Researcher: The target is the pyocin activator protein PrtN from Pseudomonadota: MNTAFLLMAQYGGAAVIPIDAVCRDYFWHLSPDKLVRKISAGEIALPLVRMEASYKCAKGVHLVDLARWIDERAEAARKECRQLTGRKPESA

The starting nanobody, numbered sequentially along its chain, is: QVQLVESGGGLVQAGGSLRLSCAASGRTVSDFDTGWFRQAPGKEREFVAAIDRSDGSTYYADSVKGRFTISRDNAKNTVYLQMNSLKPEDTAVYYCAALYEGTDSYGRPAYLFYWGQGTQVTVSS

Predicted structure:
Amino acid sequence: MNTAFLLMAQYGGAAVIPIDAVCRDYFWHLSPDKLVRKISAGEIALPLVRMEASYKCAKGVHLVDLARWIDERAEAARKECRQLTGRKPESA
Amino acid sequence: QVQLVESGGGLVQAGGSLRLSCAASGRTVSDFDTGWFRQAPGKEREFVAAIDRSDGSTYYADSVKGRFTISRDNAKNTVYLQMNSLKPEDTAVYYCAALYEGTDSYGRPAYLFYWGQGTQVTVSS
């Protein structure tokens, strides 16, 4: 199943996922403020979408960009797993 | 140029069945991950069911598992949602959605999303 479709399923088809939800689900070691700071500093290569809301801090991540991020992290993990154990992926 | 047209909605009594159809045009339905979403008035749109383009694996929301079945008919270029044992809480507008993975101008994966206009399902008690 394509990662972008799974994210559609997770987030009800939303095109932009609020930064709090991204942080809760994929960056549970950070606060949302720390996540925004790391993105802004270039430490996390995940484009930050600034909502046009006139209120101070509506921020999010476009579903496509999150899907690409996940796939890149997953491929890096598969590469590391192959180097450590041959071709057998990590068990559940 | 891809279009998705849902049909098969209507009014049905609780415990009844309906089959929704999502007819695709412009591309072969086997080129897409395809799924169903629904939105009740005043609620956020939620996932219902999906079918994987490559191996045909199916996925269901917990609320519909065991009652709904998604399927694909490549000859008719159509994805179906068989809805059995319908409940009043299944009342919603049902949307077909499809995802095509293409390539952008830089040679990287690009995702194209397609949505139908929706079909109303109303389940009376």

Modeller: All structures and effects on binding discussed here come from computational prediction, not measurement.

Researcher: What happens with D33Q in the binder's CDR1, together with D52S in CDR2?

Modeller: The pair is computed to be unfavorable, so the starting design remains our template. Binder D33 rests against target M1 and F5 and hydrogen-bonds to the N2 backbone, while binder D52 touches M1 and bonds to its backbone. The variant has no reliable placement. Both aspartates may help hold the target's N-terminus, but their effects cannot be separated here.

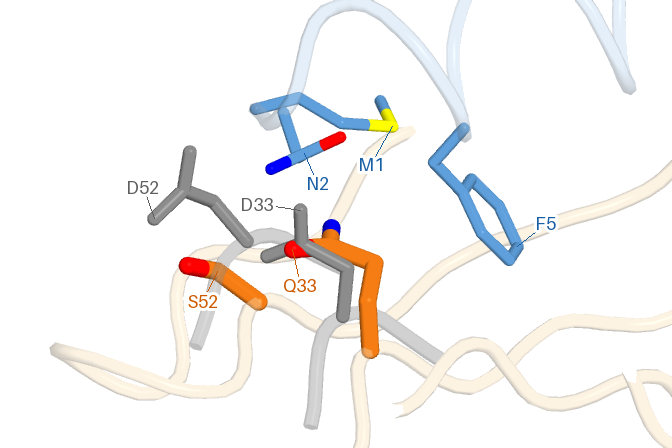
D33Q and D52S near target M1, N2 and F5, with old side chains in gray, new ones in orange and target residues in blue. Dashes in these pictures mark polar contacts in a single prediction; some don't hold up in repeat predictions, and the text doesn't count them.

Researcher: How about Y111M, in CDR3?

Modeller: The modelled interface deteriorates sharply. The tyrosine lies against target N2, A4 and V64 and hydrogen-bonds to D71. With methionine, the complex cannot be placed with confidence. A flexible chain may suit this spot poorly, though no contacts are available to confirm that.

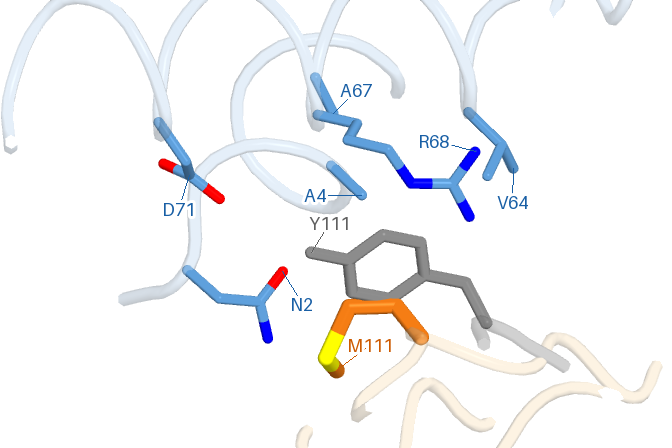
Y111M with target N2, A4, V64, A67, R68 and D71.

Researcher: And D33W, with D52 left alone?

Modeller: Its predicted effect is negative, and no dependable pose emerges. Tryptophan is much larger than aspartate and cannot accept a hydrogen bond as a carboxylate does, so it probably cannot reproduce the link to the backbone of target N2.

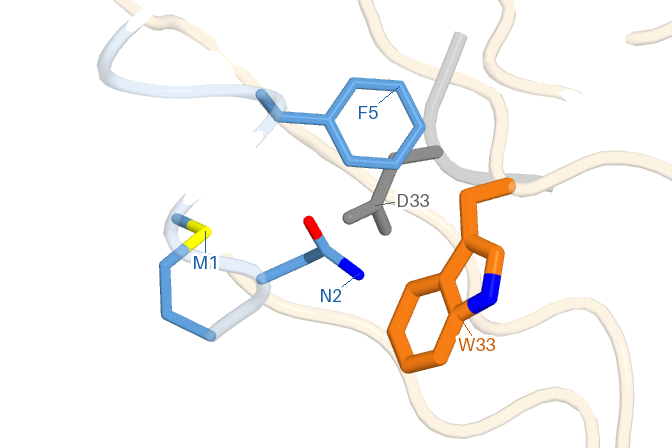
D33W beside target M1, N2 and F5.

Researcher: What does L99I do in CDR3?

Modeller: The predicted effect is neutral, and the template keeps leucine. Leucine contacts target N2, A4 and F5, whereas isoleucine trades N2 for M8. Binder E101 loses its hydrogen bond to N2, but D33 gains one to that residue, and binder R45 now touches target G12. Similar size and hydrophobicity seem to let these shifts balance out.

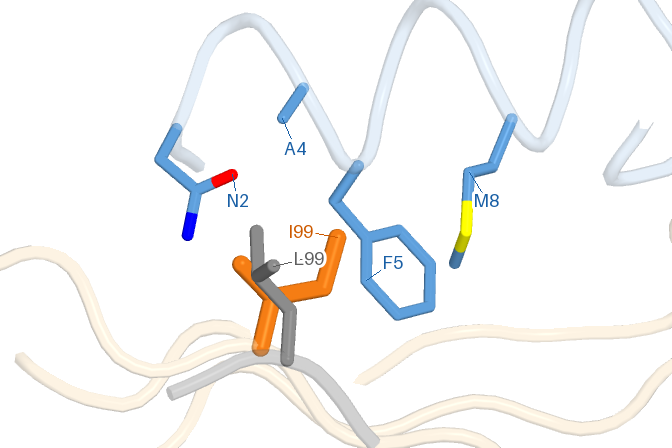
L99I among target N2, A4, F5 and M8.

Researcher: Further along that loop, what about F113I?

Modeller: This substitution is computed to be favorable, and the design becomes the template. Phenylalanine touches target A4, M8, L63 and V64, while isoleucine retains only M8. Elsewhere, binder R45 gains a hydrogen bond to the backbone of target G12. A smaller hydrophobic side chain may let the binder settle more comfortably, even though it touches less of the target.

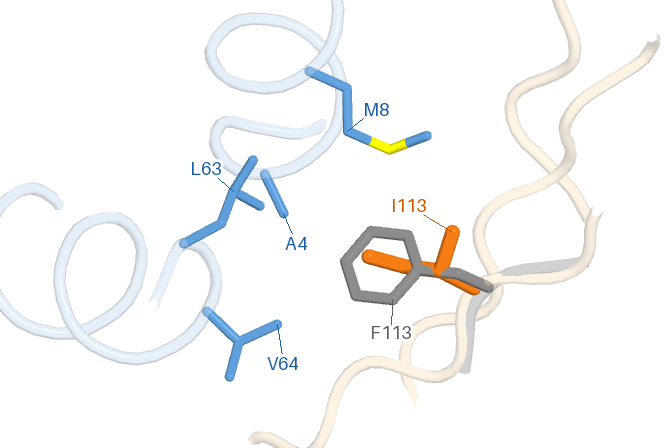
F113I with target A4, M8, L63 and V64.

Researcher: How does the design with A110P and L112F fare, both in CDR3?

Modeller: The modelled interface improves, so both substitutions join F113I in the template. The contacts do not explain why: position 110 only grazes target R68 before and after, and neither residue at 112 consistently reaches the target. Proline might stiffen the loop, or phenylalanine might support it internally, but neither can be credited alone.

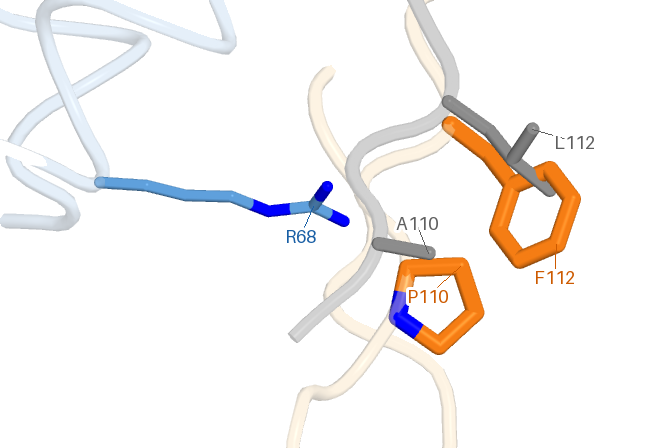
A110P and L112F, shown with target R68.

Researcher: What comes of T34Y in CDR1?

Modeller: It is computed to be strongly unfavorable. Threonine only brushes target F5, and the tyrosine design has no trustworthy pose. So little direct contact cannot explain the loss. Perhaps the large ring disturbs the loop that positions neighboring D33.

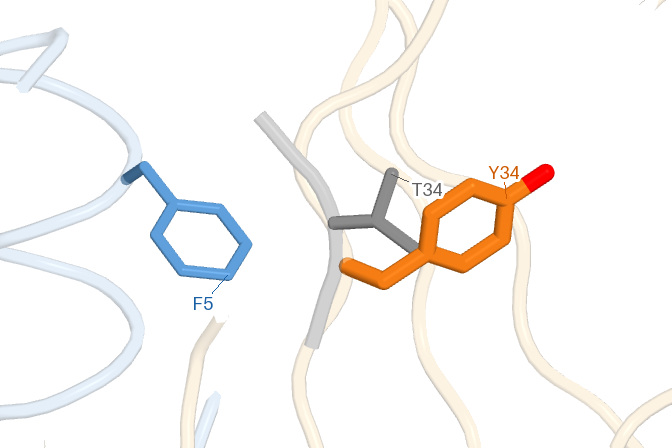
T34Y near target F5.

Researcher: What is the prediction for E101F, in CDR3?

Modeller: The predicted effect is heavily negative, with the binder's placement left uncertain. Glutamate hydrogen-bonds to target N2, which a phenyl ring cannot do. That bond also disappears in L99I without a net penalty, though, so putting a bulky nonpolar group at a polar spot may matter more.

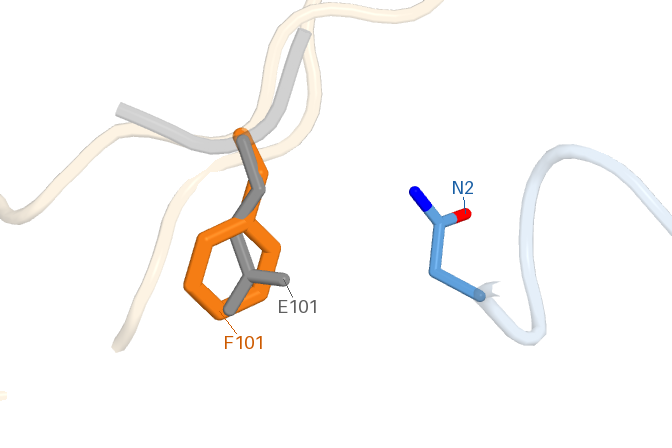
E101F beside target N2.

Researcher: And if G35M adds a side chain in CDR1?

Modeller: The modelled interface deteriorates greatly. Glycine hardly meets target F5, whereas methionine contacts F5, M8 and A9, and binder L99 gains contact with M8. However, binder D33 loses both its contact with M1 and its bond to the N2 backbone, and binder F37 loses F5. I infer that glycine leaves room for the target helix, and filling that room displaces it.

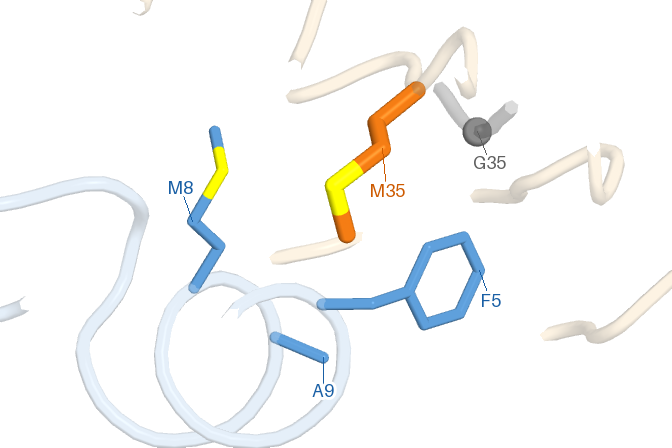
G35M with target F5, M8 and A9.

Researcher: Returning to position 111, what about Y111D?

Modeller: A large negative effect is predicted, and no convincing pose is found. In this template, the tyrosine contacts target A4 and V64 and bonds to D71. Aspartate would put a charge beside those nonpolar residues and might also be repelled by D71.

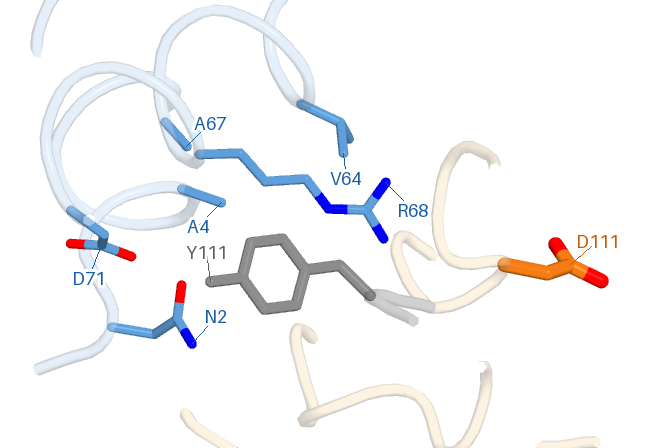
Y111D laid onto the earlier design's pose, with target N2, A4, V64, A67, R68 and D71.

Researcher: How does D33S turn out?

Modeller: This design is computed to be highly unfavorable and cannot be positioned reliably. Serine is small and polar, so excess bulk cannot be the only problem at 33. It may lack the reach and charge that let aspartate bond to the backbone of target N2 while resting against M1 and F5.

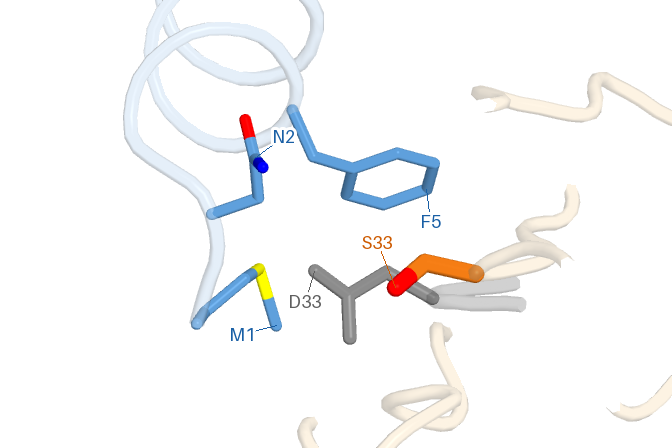
D33S near target M1, N2 and F5.

Researcher: What does P109D do in CDR3?

Modeller: The modelled interface deteriorates substantially. The proline's backbone hydrogen-bonds to target R68, whereas aspartate makes no lasting contact with the target. Binder R108 also stops resting against R68. An acid might seem a natural partner for that arginine, but proline's control of the loop's shape appears more valuable.

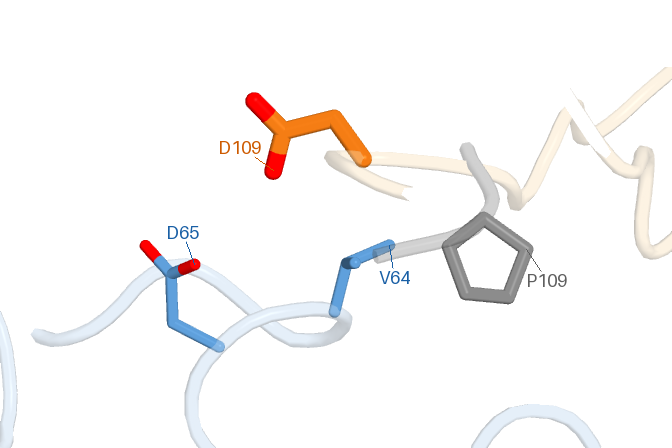
P109D with target V64 and D65, the old binder laid onto the new pose.

Researcher: What is the outcome of L99R?

Modeller: The predicted effect is severely negative, leaving the arrangement of the complex unresolved. Leucine sits against target N2, A4 and F5. Arginine would bring a long, charged side chain into this mostly nonpolar patch, where it probably finds neither room nor a compensating charge.

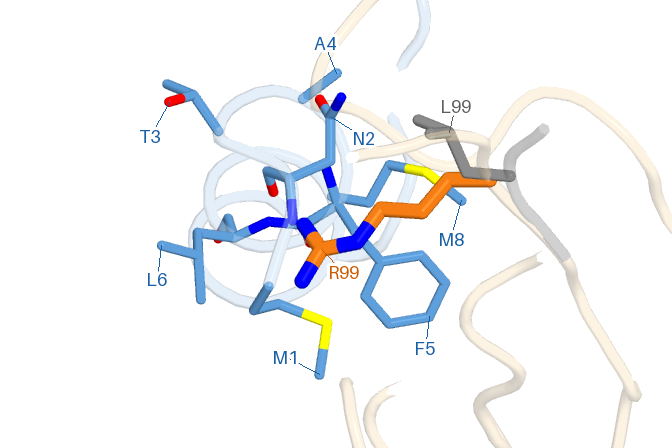
L99R laid onto the earlier design's pose, with target M1, N2, T3, A4, F5, L6 and M8.

Researcher: And Y111I?

Modeller: The modelled interface improves, and this design takes over as the template. Isoleucine keeps the contact with target V64 but gives up A4 and the hydrogen bond to D71, so that bond is dispensable. Given the methionine and aspartate results, a compact, branched hydrophobic side chain may fit best against V64. Methionine was assessed in an earlier template, however, and the contacts alone do not account for the gain.

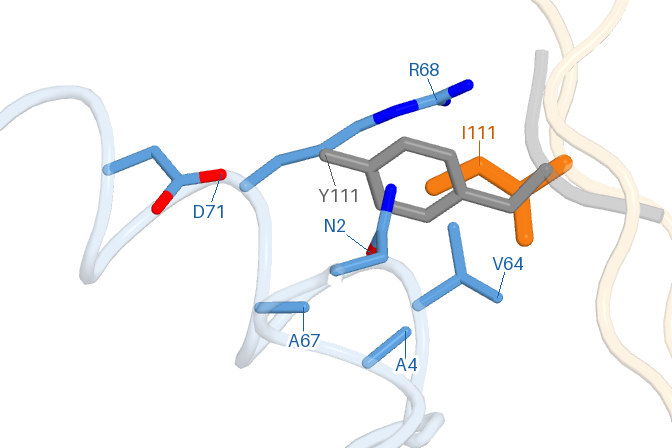
Y111I with target N2, A4, V64, A67, R68 and D71.

Researcher: What about L99F?

Modeller: It is computed to be very unfavorable, and no clear pose emerges. Phenylalanine is hydrophobic like leucine, but its rigid ring may not fit against target N2, A4 and F5. With isoleucine tolerated and arginine not, this position seems to need a medium-sized aliphatic residue.

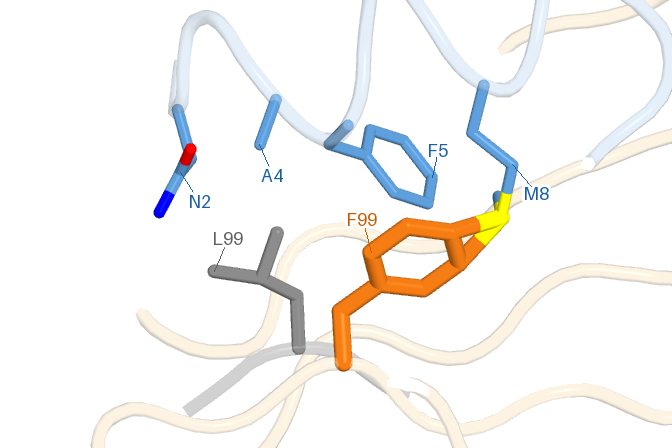
L99F among target N2, A4, F5 and M8.

Researcher: How does D33L compare with the template?

Modeller: Its predicted effect is strongly negative. Leucine still touches target M1 and F5, but the hydrogen bond to the N2 backbone is gone. Binder D52 also loses its contact and backbone bond with M1, while binder F47 gains contact with F5. Since leucine roughly matches aspartate in shape, this suggests that the carboxylate is what secures the target's N-terminus, consistent with the other replacements at 33.

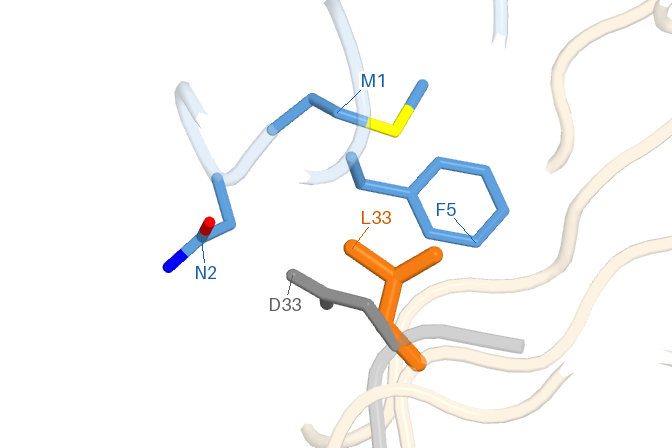
D33L beside target M1, N2 and F5.

Researcher: Which design is best overall?

Modeller: The one carrying A110P, Y111I, L112F and F113I. Its modelled interface improves greatly over the start, although confidence in that interface is only moderate. Its sequence is: QVQLVESGGGLVQAGGSLRLSCAASGRTVSDFDTGWFRQAPGKEREFVAAIDRSDGSTYYADSVKGRFTISRDNAKNTVYLQMNSLKPEDTAVYYCAALYEGTDSYGRPPIFIYWGQGTQVTVSS

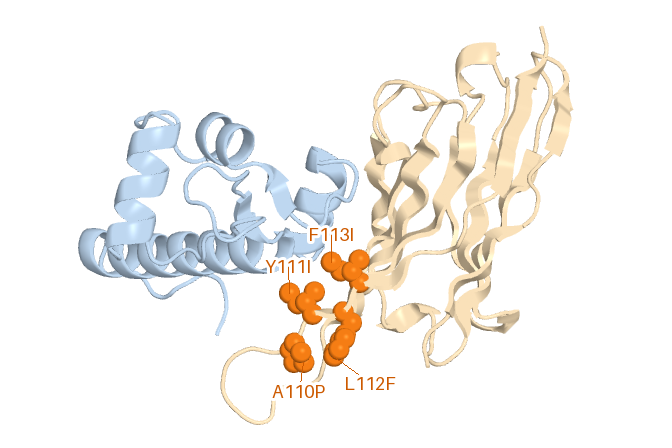
The whole final complex, with the target in pale blue, the binder in pale orange and side chains that differ from the start as orange spheres.

Researcher: What does this target want from a binder?

Modeller: The predictions favor polar anchoring of the target's N-terminus alongside well-fitted hydrophobic packing on its helices. Binder D33 and D52 bond to the backbones of target N2 and M1, with binder Y59 also against M1. The case for aspartate is strongest at 33, since 52 is never changed alone.

Around target A4, F5, M8, A9, G12 and G13, the binder offers framework aromatics F37, F47 and W115, along with A50 and L99. Of these, only 99 is varied, and it favors leucine or isoleucine. Isoleucine is also favored at 111, against target V64, and at 113, against M8. Proline at 109 appears to position a backbone bond to target R68, while binder R108 rests against R68 despite their like charges and forms a salt bridge with E72. P110 and F112 are supported only as a pair.

The predictions argue against replacing D33 or P109, adding bulk at 34 or 35, placing phenylalanine at 99 or 101, using methionine at 111, or introducing charge at 99 or 111. They favor side chains that fit while preserving the backbone hydrogen bonds, even when those side chains touch less of the target.